# A helical minibinder for a Streptomyces carbohydrate-binding module

The target is a Streptomyces protein containing a putative carbohydrate-binding module of the kind associated with glycosyl hydrolase family 98.

Target sequence: MTVMEPVTGGTNFQEEGAVINTERFTEAVTYRTNCYEGKVTYHLGREWSSLSFTAGIEDTSDDTRMRLTVRGDGKVLTTSTLTLGTSKKVKLDVSGVLRLQVVLTPVRSTCNLVSDTVVALGDPTLTNP

The starting binder has 92 residues: FLGMSPEEYAEYVIGEFRAIVPPDADEDEVKDSFIFMIRPKKDEFRARLRRHRKGSPGYREAYDDLVTAHAVFEAVRDQLVAEARARARAAQ

Computed backbone of the complex, before any changes:
Amino acid sequence: MTVMEPVTGGTNFQEEGAVINTERFTEAVTYRTNCYEGKVTYHLGREWSSLSFTAGIEDTSDDTRMRLTVRGDGKVLTTSTLTLGTSKKVKLDVSGVLRLQVVLTPVRSTCNLVSDTVVALGDPTLTNP
Amino acid sequence: FLGMSPEEYAEYVIGEFRAIVPPDADEDEVKDSFIFMIRPKKDEFRARLRRHRKGSPGYREAYDDLVTAHAVFEAVRDQLVAEARARARAAQ
Repeated sequence: MTVMEPVTGGTNFQEEGAVINTERFTEAVTYRTNCYEGKVTYHLGREWSSLSFTAGIEDTSDDTRMRLTVRGDGKVLTTSTLTLGTSKKVKLDVSGVLRLQVVLTPVRSTCNLVSDTVVALGDPTLTNP
Repeated sequence: FLGMSPEEYAEYVIGEFRAIVPPDADEDEVKDSFIFMIRPKKDEFRARLRRHRKGSPGYREAYDDLVTAHAVFEAVRDQLVAEARARARAAQ
């Protein structure tokens, strides 16, 4: 279960289970790219101090290289490159953040017309002090 | 190609988009809605491809159609995004 409800851009993101680099997450936020950028904004309301998740490419996907960028109120909190067969444990200080933006950008030269890549943010967890 | 020109297909796609997305949608909403609309269309082209053995004439035809459709989707997306950007500039 995620406590984050999108303010904008959530139409193309799903809440489902995912497998990232052989690790199963029963709760994940996923985006099937179709070689397009995905962008979603969440309202955190300055109510949280930490956000954590495991980011990666779902194991059954094609190996499109993806860039993850997370911004809090316009400030970049992290940026990472995601490829099939890897995972990134992400923990972010979101103290004072009103709006959180997640952007998933494919490296277009790596896209495959025949199949898609699914990016997953496994076990996204917000905590308070 | 689907019994029509790529240009005719582009007009069809644009028409479908405009029937479901508000004319004042901003750039982010246009991008998000376009992706949502074209996902099932791309899936259908891919399903046609997978009905044929790789290397067959049917596979080649389905693949060429997928390439054409992708080019149409890219051109239409660019047009719709450009229109949204123009609306934003006019509102400044």

The site consists mostly of loops, around target T11 and N12, Y36, and L113 to D116, with target R32 and K39 on strands and R108 in a helix. The binder meets it with its second and third helices. All structures and binding outcomes here are computed predictions, not laboratory measurements.

Each candidate is made from the current lead, initially the starting design, and compared with it. Residues belong to the binder unless labelled as the target's.

## Candidate 1

F34I+F36N+R77S is predicted to weaken binding. In the current lead's second helix, F34 grazes target Y36 and F36 rests on target T11, while R77, in the third, lies against target Y36. All three replacements are smaller and may cover less surface, but the variant cannot be placed reliably.

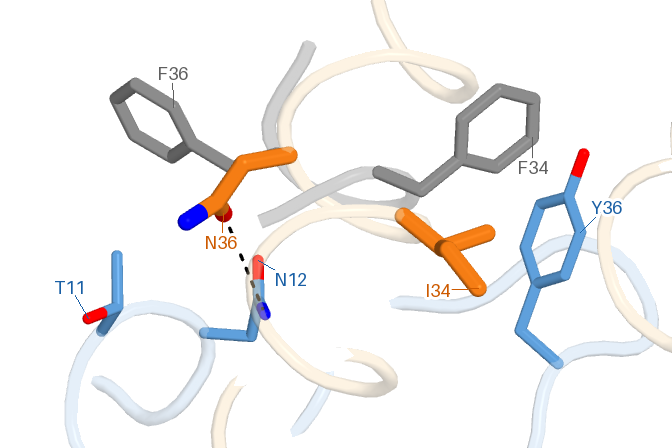
F36N and F34I near target T11, N12 and Y36, with old side chains gray, new ones orange and target residues blue. Dashes in these pictures mark polar contacts in a single prediction; the description keeps to bonds found in a majority of the models.

## Candidate 2

With D32A+L49Q+R77K, predicted binding falls steeply. Alanine cannot supply D32's side-chain hydrogen bond to target N12, and glutamine puts a polar group where L49 meets target V114. Lysine keeps R77's charge. With the variant's position uncertain, these effects remain inferences.

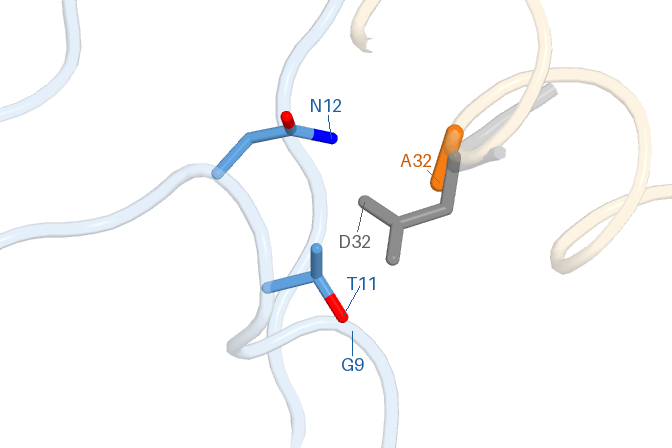
D32A laid onto the lead's pose, beside target G9, T11 and N12.

## Candidate 3

In the F36R+Y63W+L66D variant, the modelled hold on the target is much weaker. No dependable complex emerges. In the third helix, Y63 and L66 lie against target V114, with L66 also touching target L113. Aspartate probably suits this greasy patch poorly, though the larger ring at 63 and the charge at 36 may contribute.

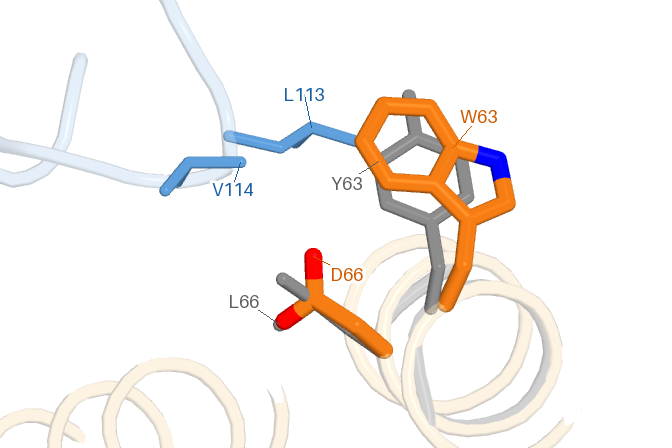
Y63W and L66D laid onto the lead's pose, beside target L113 and V114.

## Candidate 4

Judged against the current lead, D43N+R50Y has a far looser predicted hold and no settled position. D43, in the second helix, forms a salt bridge with target R32 that neutral asparagine cannot reproduce. R50 only brushes target V114, making the lost charge pair the likelier explanation.

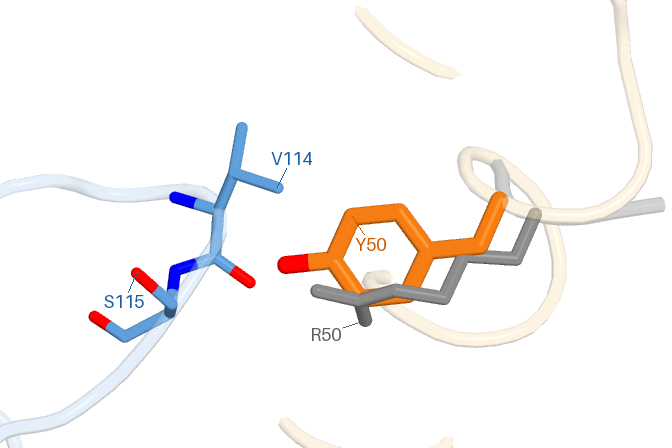
R50Y laid onto the lead's pose, near target V114 and S115.

## Candidate 5

Computed affinity after D32A+R39A+L49K stands far below the current lead's. R39, midway along the second helix, hydrogen-bonds to target N34 and the backbone of target N12 and R32. Alanines would dismantle this network and D32's side-chain bond, while lysine brings charge beside target V114. The new arrangement is unresolved.

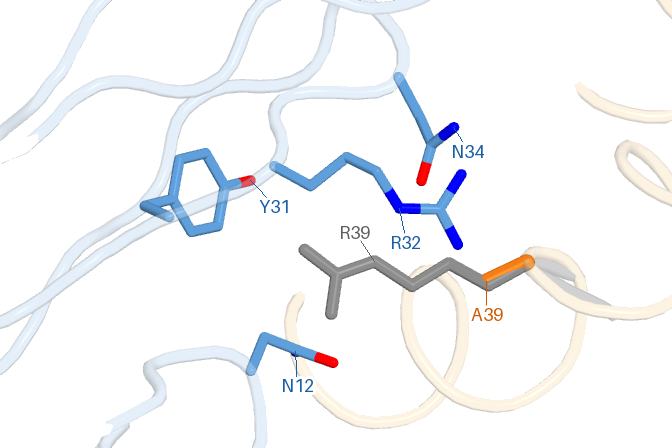
R39A laid onto the lead's pose, among target N12, R32 and N34.

## Candidate 6

Following F36L+D43W+R46Q, the target is expected to be bound less well. L36 only skims target T11. W43 hydrogen-bonds to target D116 but gives up the salt bridge with target R32. Q46 keeps arginine's bond to the target L113 backbone, yet loses its salt bridge with target D116. R39 also loses its backbone bonds. Neutral contacts seem an incomplete substitute for the charge pairs.

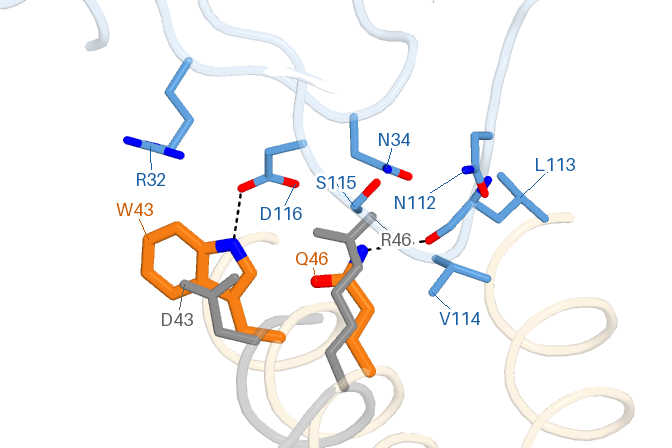
R46Q and D43W beside target R32, L113, V114 and D116.

## Candidate 7

D32E+R77Y is predicted to strengthen binding. Glutamate, one methylene longer than aspartate, trades the side-chain bond to target N12 for bonds to target T11 and the backbone of target G10 and T11. Y77 lies against target Y36 as arginine did, now offering an aromatic ring. K31 also gains a salt bridge with target E37. Either edit could account for the gain, and both pass into the new lead.

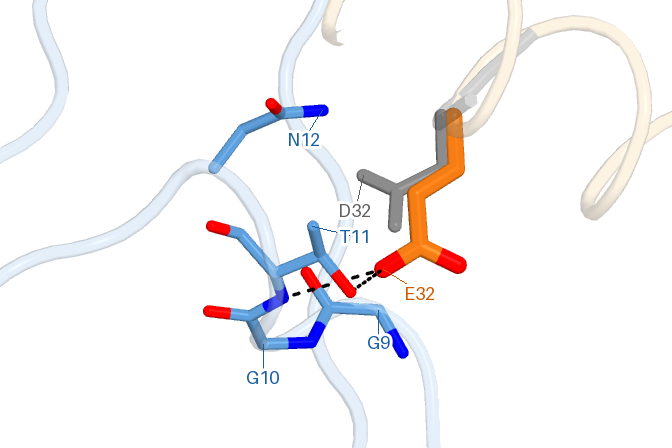
D32E beside target G9, G10, T11 and N12.

## Candidate 8

If you make I35V+F36S+H70R, predicted binding drops sharply, leaving no trustworthy pose. Valine trims the contact of I35 with target Y36, serine removes the ring resting on target T11, and arginine places a long, charged chain where H70 meets target L113. Their separate effects are unknown.

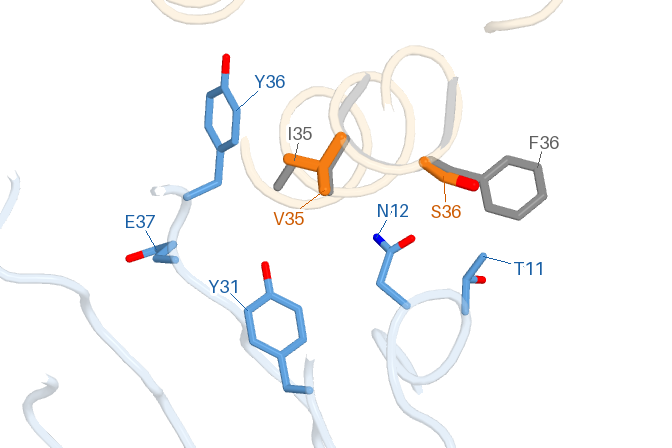
I35V and F36S laid onto the lead's pose, near target T11, N12 and Y36.

## Candidate 9

The D43E+R46K+F73L variant has a much weaker modelled hold and an uncertain position. F73 has only marginal contact with target Y36, and the other edits preserve charge. However, R46 bonds to target N34, D116 and the backbone of target L113 and V114, a spread that lysine's single amine is unlikely to match. Geometry may matter as much as charge.

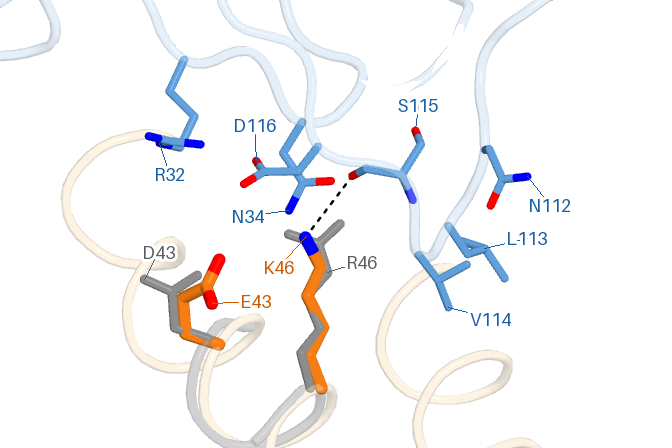
R46K and D43E near target R32, N34 and D116.

## Candidate 10

Against the current lead, K31Y+R39W+R46K is predicted to hold far more loosely. Tyrosine forfeits the salt bridge with target E37, and both arginines lose the guanidinium groups that bond to the target's backbone. The variant is not placed convincingly, so the blame cannot be divided.

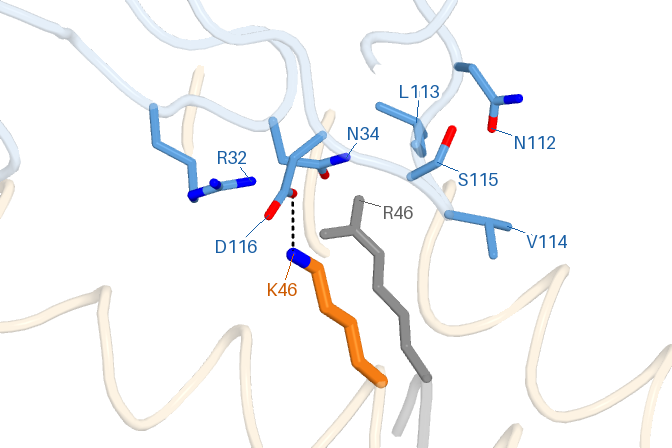
R46K near target L113, V114, S115 and D116.

## Candidate 11

Predicted affinity after D28W+I35L+R39G lies well below the current lead's. Tryptophan cannot keep D28's salt bridge with target K39, and leucine changes the shape presented to target Y36. Glycine removes R39's hydrogen-bonding side chain and may loosen the helix. No reliable complex is available to check this.

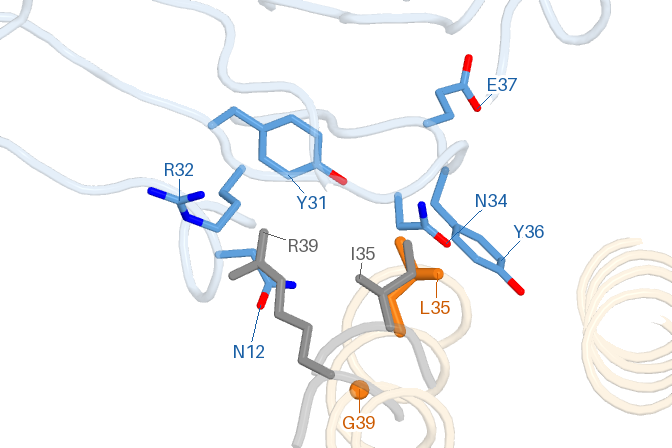
I35L and R39G near target N12, R32 and Y36.

## Candidate 12

Following D28G+L66M, the target should be bound far less well, according to a prediction that leaves the pose in doubt. The salt bridge with target K39 is again forfeited. Methionine keeps position 66 hydrophobic but is more flexible, and may fit target L113 less snugly.

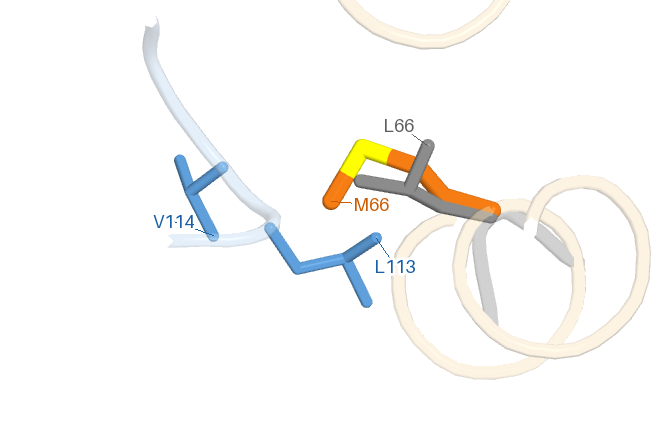
L66M laid onto the lead's pose, beside target L113 and V114.

## Candidate 13

In the computation, K31I+K42F weakens binding. I31 only grazes target E37, where lysine formed a salt bridge. F42, in the second helix, still touches target N34 but lacks lysine's bond to its backbone. Extra packing by I35 and R39 apparently fails to compensate.

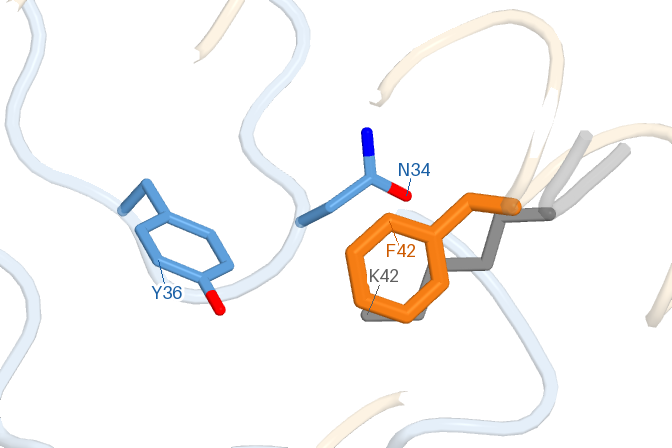
K42F near target N34 and Y36.

## Candidate 14

With D43S+R46N, predicted binding goes down steeply and the binder finds no clear resting place. Short, neutral side chains cannot form the salt bridges with target R32 and D116, and asparagine probably falls short of the target backbone that R46 reaches.

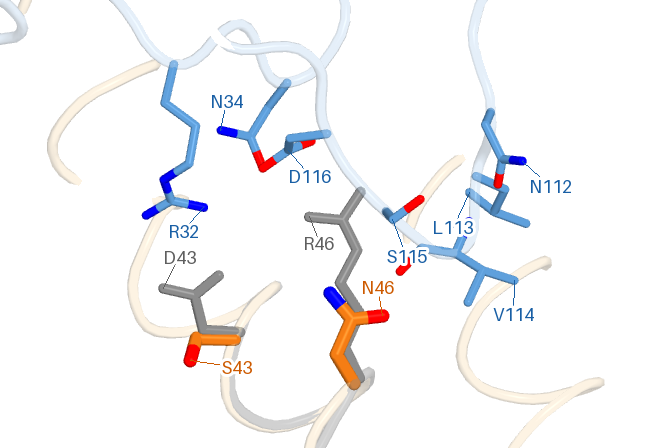
R46N and D43S laid onto the lead's pose, near target R32, L113 and D116.

## Candidate 15

In the I35V+E74D+D78A variant, the modelled hold is stronger. V35 still rests on target Y36, so valine alone is unlikely to explain candidate 8. In the third helix, D74 keeps the salt bridge with target R108 and makes a hydrogen bond to target Y36 that E74 lacks in the current lead. A78 gives up only a faint contact with target R108. The shorter acid may be better placed, although no edit is isolated. All three are carried forward.

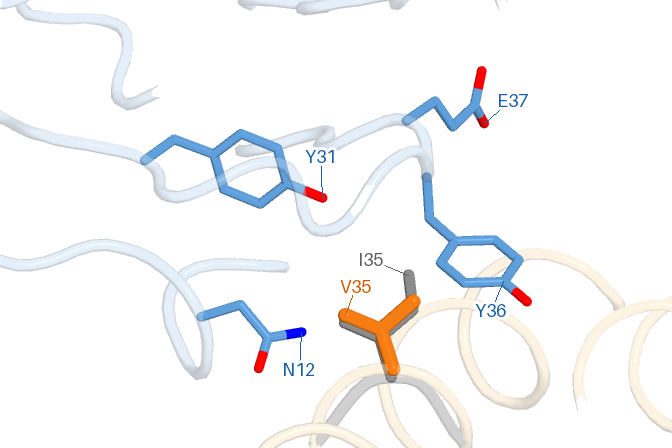
I35V near target N12, Y36 and E37.

## Candidate 16

Judged against the current lead, I20R+K42I+V67A has a firmer predicted hold. Position 20, in the first helix, has no lasting target contact before or after. I42 touches target N34 as lysine did, A67 eases away from target L113, and R46 loses its bond to target N34. These contacts do not explain the gain. This candidate becomes the current lead.

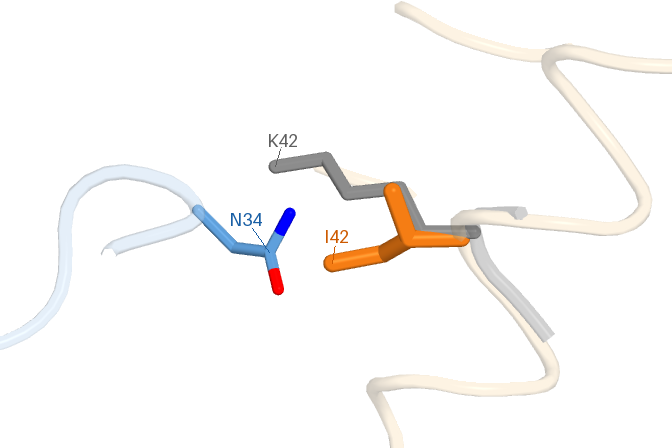
K42I beside target N34.

## Candidate 17

Computed affinity after K31L+F36M+Y77H stands far below the current lead's. L31 touches target E37 but cannot pair with its charge, and H77 loses steady contact with target Y36. M36 still meets target T11, while E32 loses its bond to the target G10 backbone. Several losses plausibly add up.

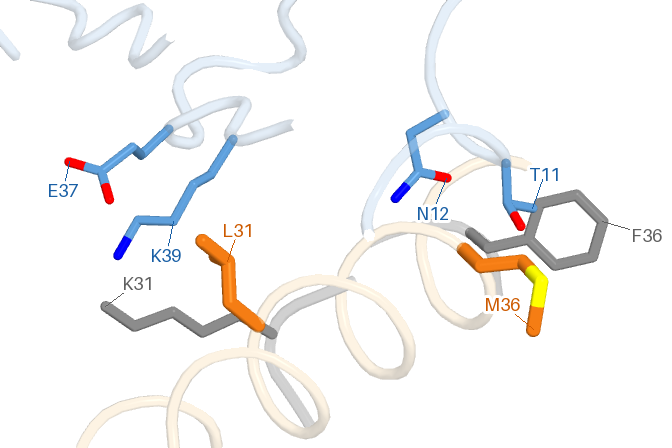
F36M and K31L near target T11 and E37.

## Candidate 18

Following D43T+R46L+D74E, the target is expected to be bound far less well. T43 leaves target R32 unpaired. L46 keeps a nonpolar contact with target V114 but none of arginine's polar bonds. E74 retains the salt bridge with target R108 yet loses its bonds to target Y36, consistent with aspartate fitting better.

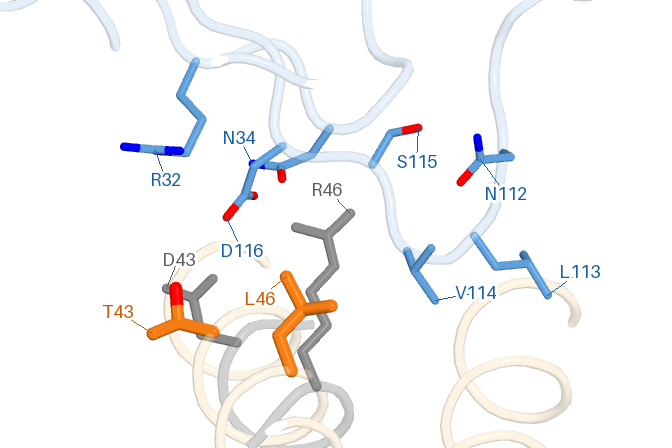
R46L and D43T near target R32, V114 and D116.

## Candidate 19

R39Y+D43E+F73W is predicted to weaken binding greatly. Y39 bonds to target D116 and the target N34 backbone, abandoning target N12 and R32. E43 loses the salt bridge with target R32 while staying near the like-charged target D116. W73, like phenylalanine, only brushes target Y36, and E32 loses bonds to target G10 and N12. The new contacts seem a poor exchange.

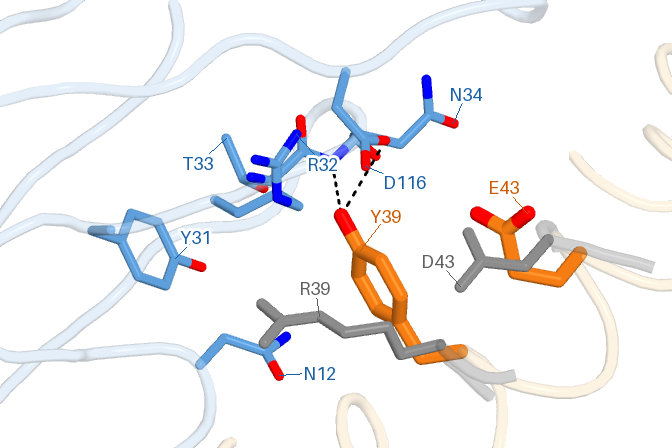
R39Y and D43E near target N12, R32, N34 and D116.

## What the target asks of a binder

The best design is candidate 16, carrying I20R+D32E+I35V+K42I+V67A+E74D+R77Y+D78A. It is predicted to bind far better than the starting design, with a confidently modelled interface.

Final sequence: FLGMSPEEYAEYVIGEFRARVPPDADEDEVKESFVFMIRPKIDEFRARLRRHRKGSPGYREAYDDLATAHAVFDAVYAQLVAEARARARAAQ

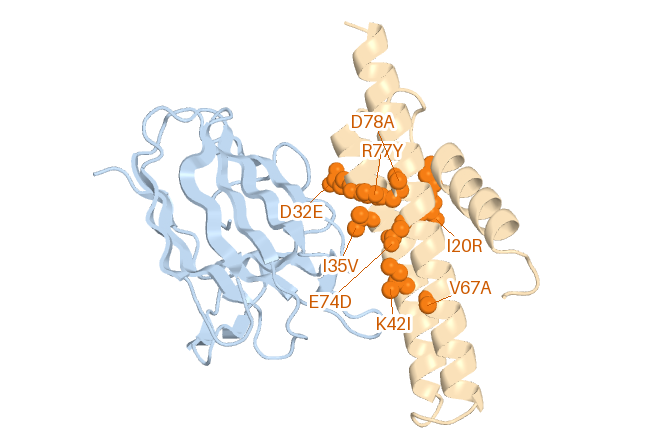
The final complex, with the target pale blue, the binder pale orange and side chains that differ from the start as orange spheres.

The predictions favor a polar row along the second helix. E32 reaches the target G9 to N12 loop, R39 bonds to the backbone of target N12 and R32, D43 pairs with target R32, and R46 joins target D116 to the neighboring loop backbone. D28 and K31 complement target K39 and E37.

Around target Y36, they favor nonpolar V35 and I38, aromatic Y77 and a short acid, D74, which also pairs with target R108. F36 covers target T11, and I42 meets target N34. Target L113 and V114 are matched by the nonpolar surfaces of L49, Y63, L66 and H70.

The predictions argue against removing the salt bridges, shrinking F36, or bringing charge to the target's hydrophobic patch. Every candidate that alters R39, D43 or R46 fares worse, even when charge is preserved. Because edits always come in groups, these preferences are inferred from patterns and are not established for any single position.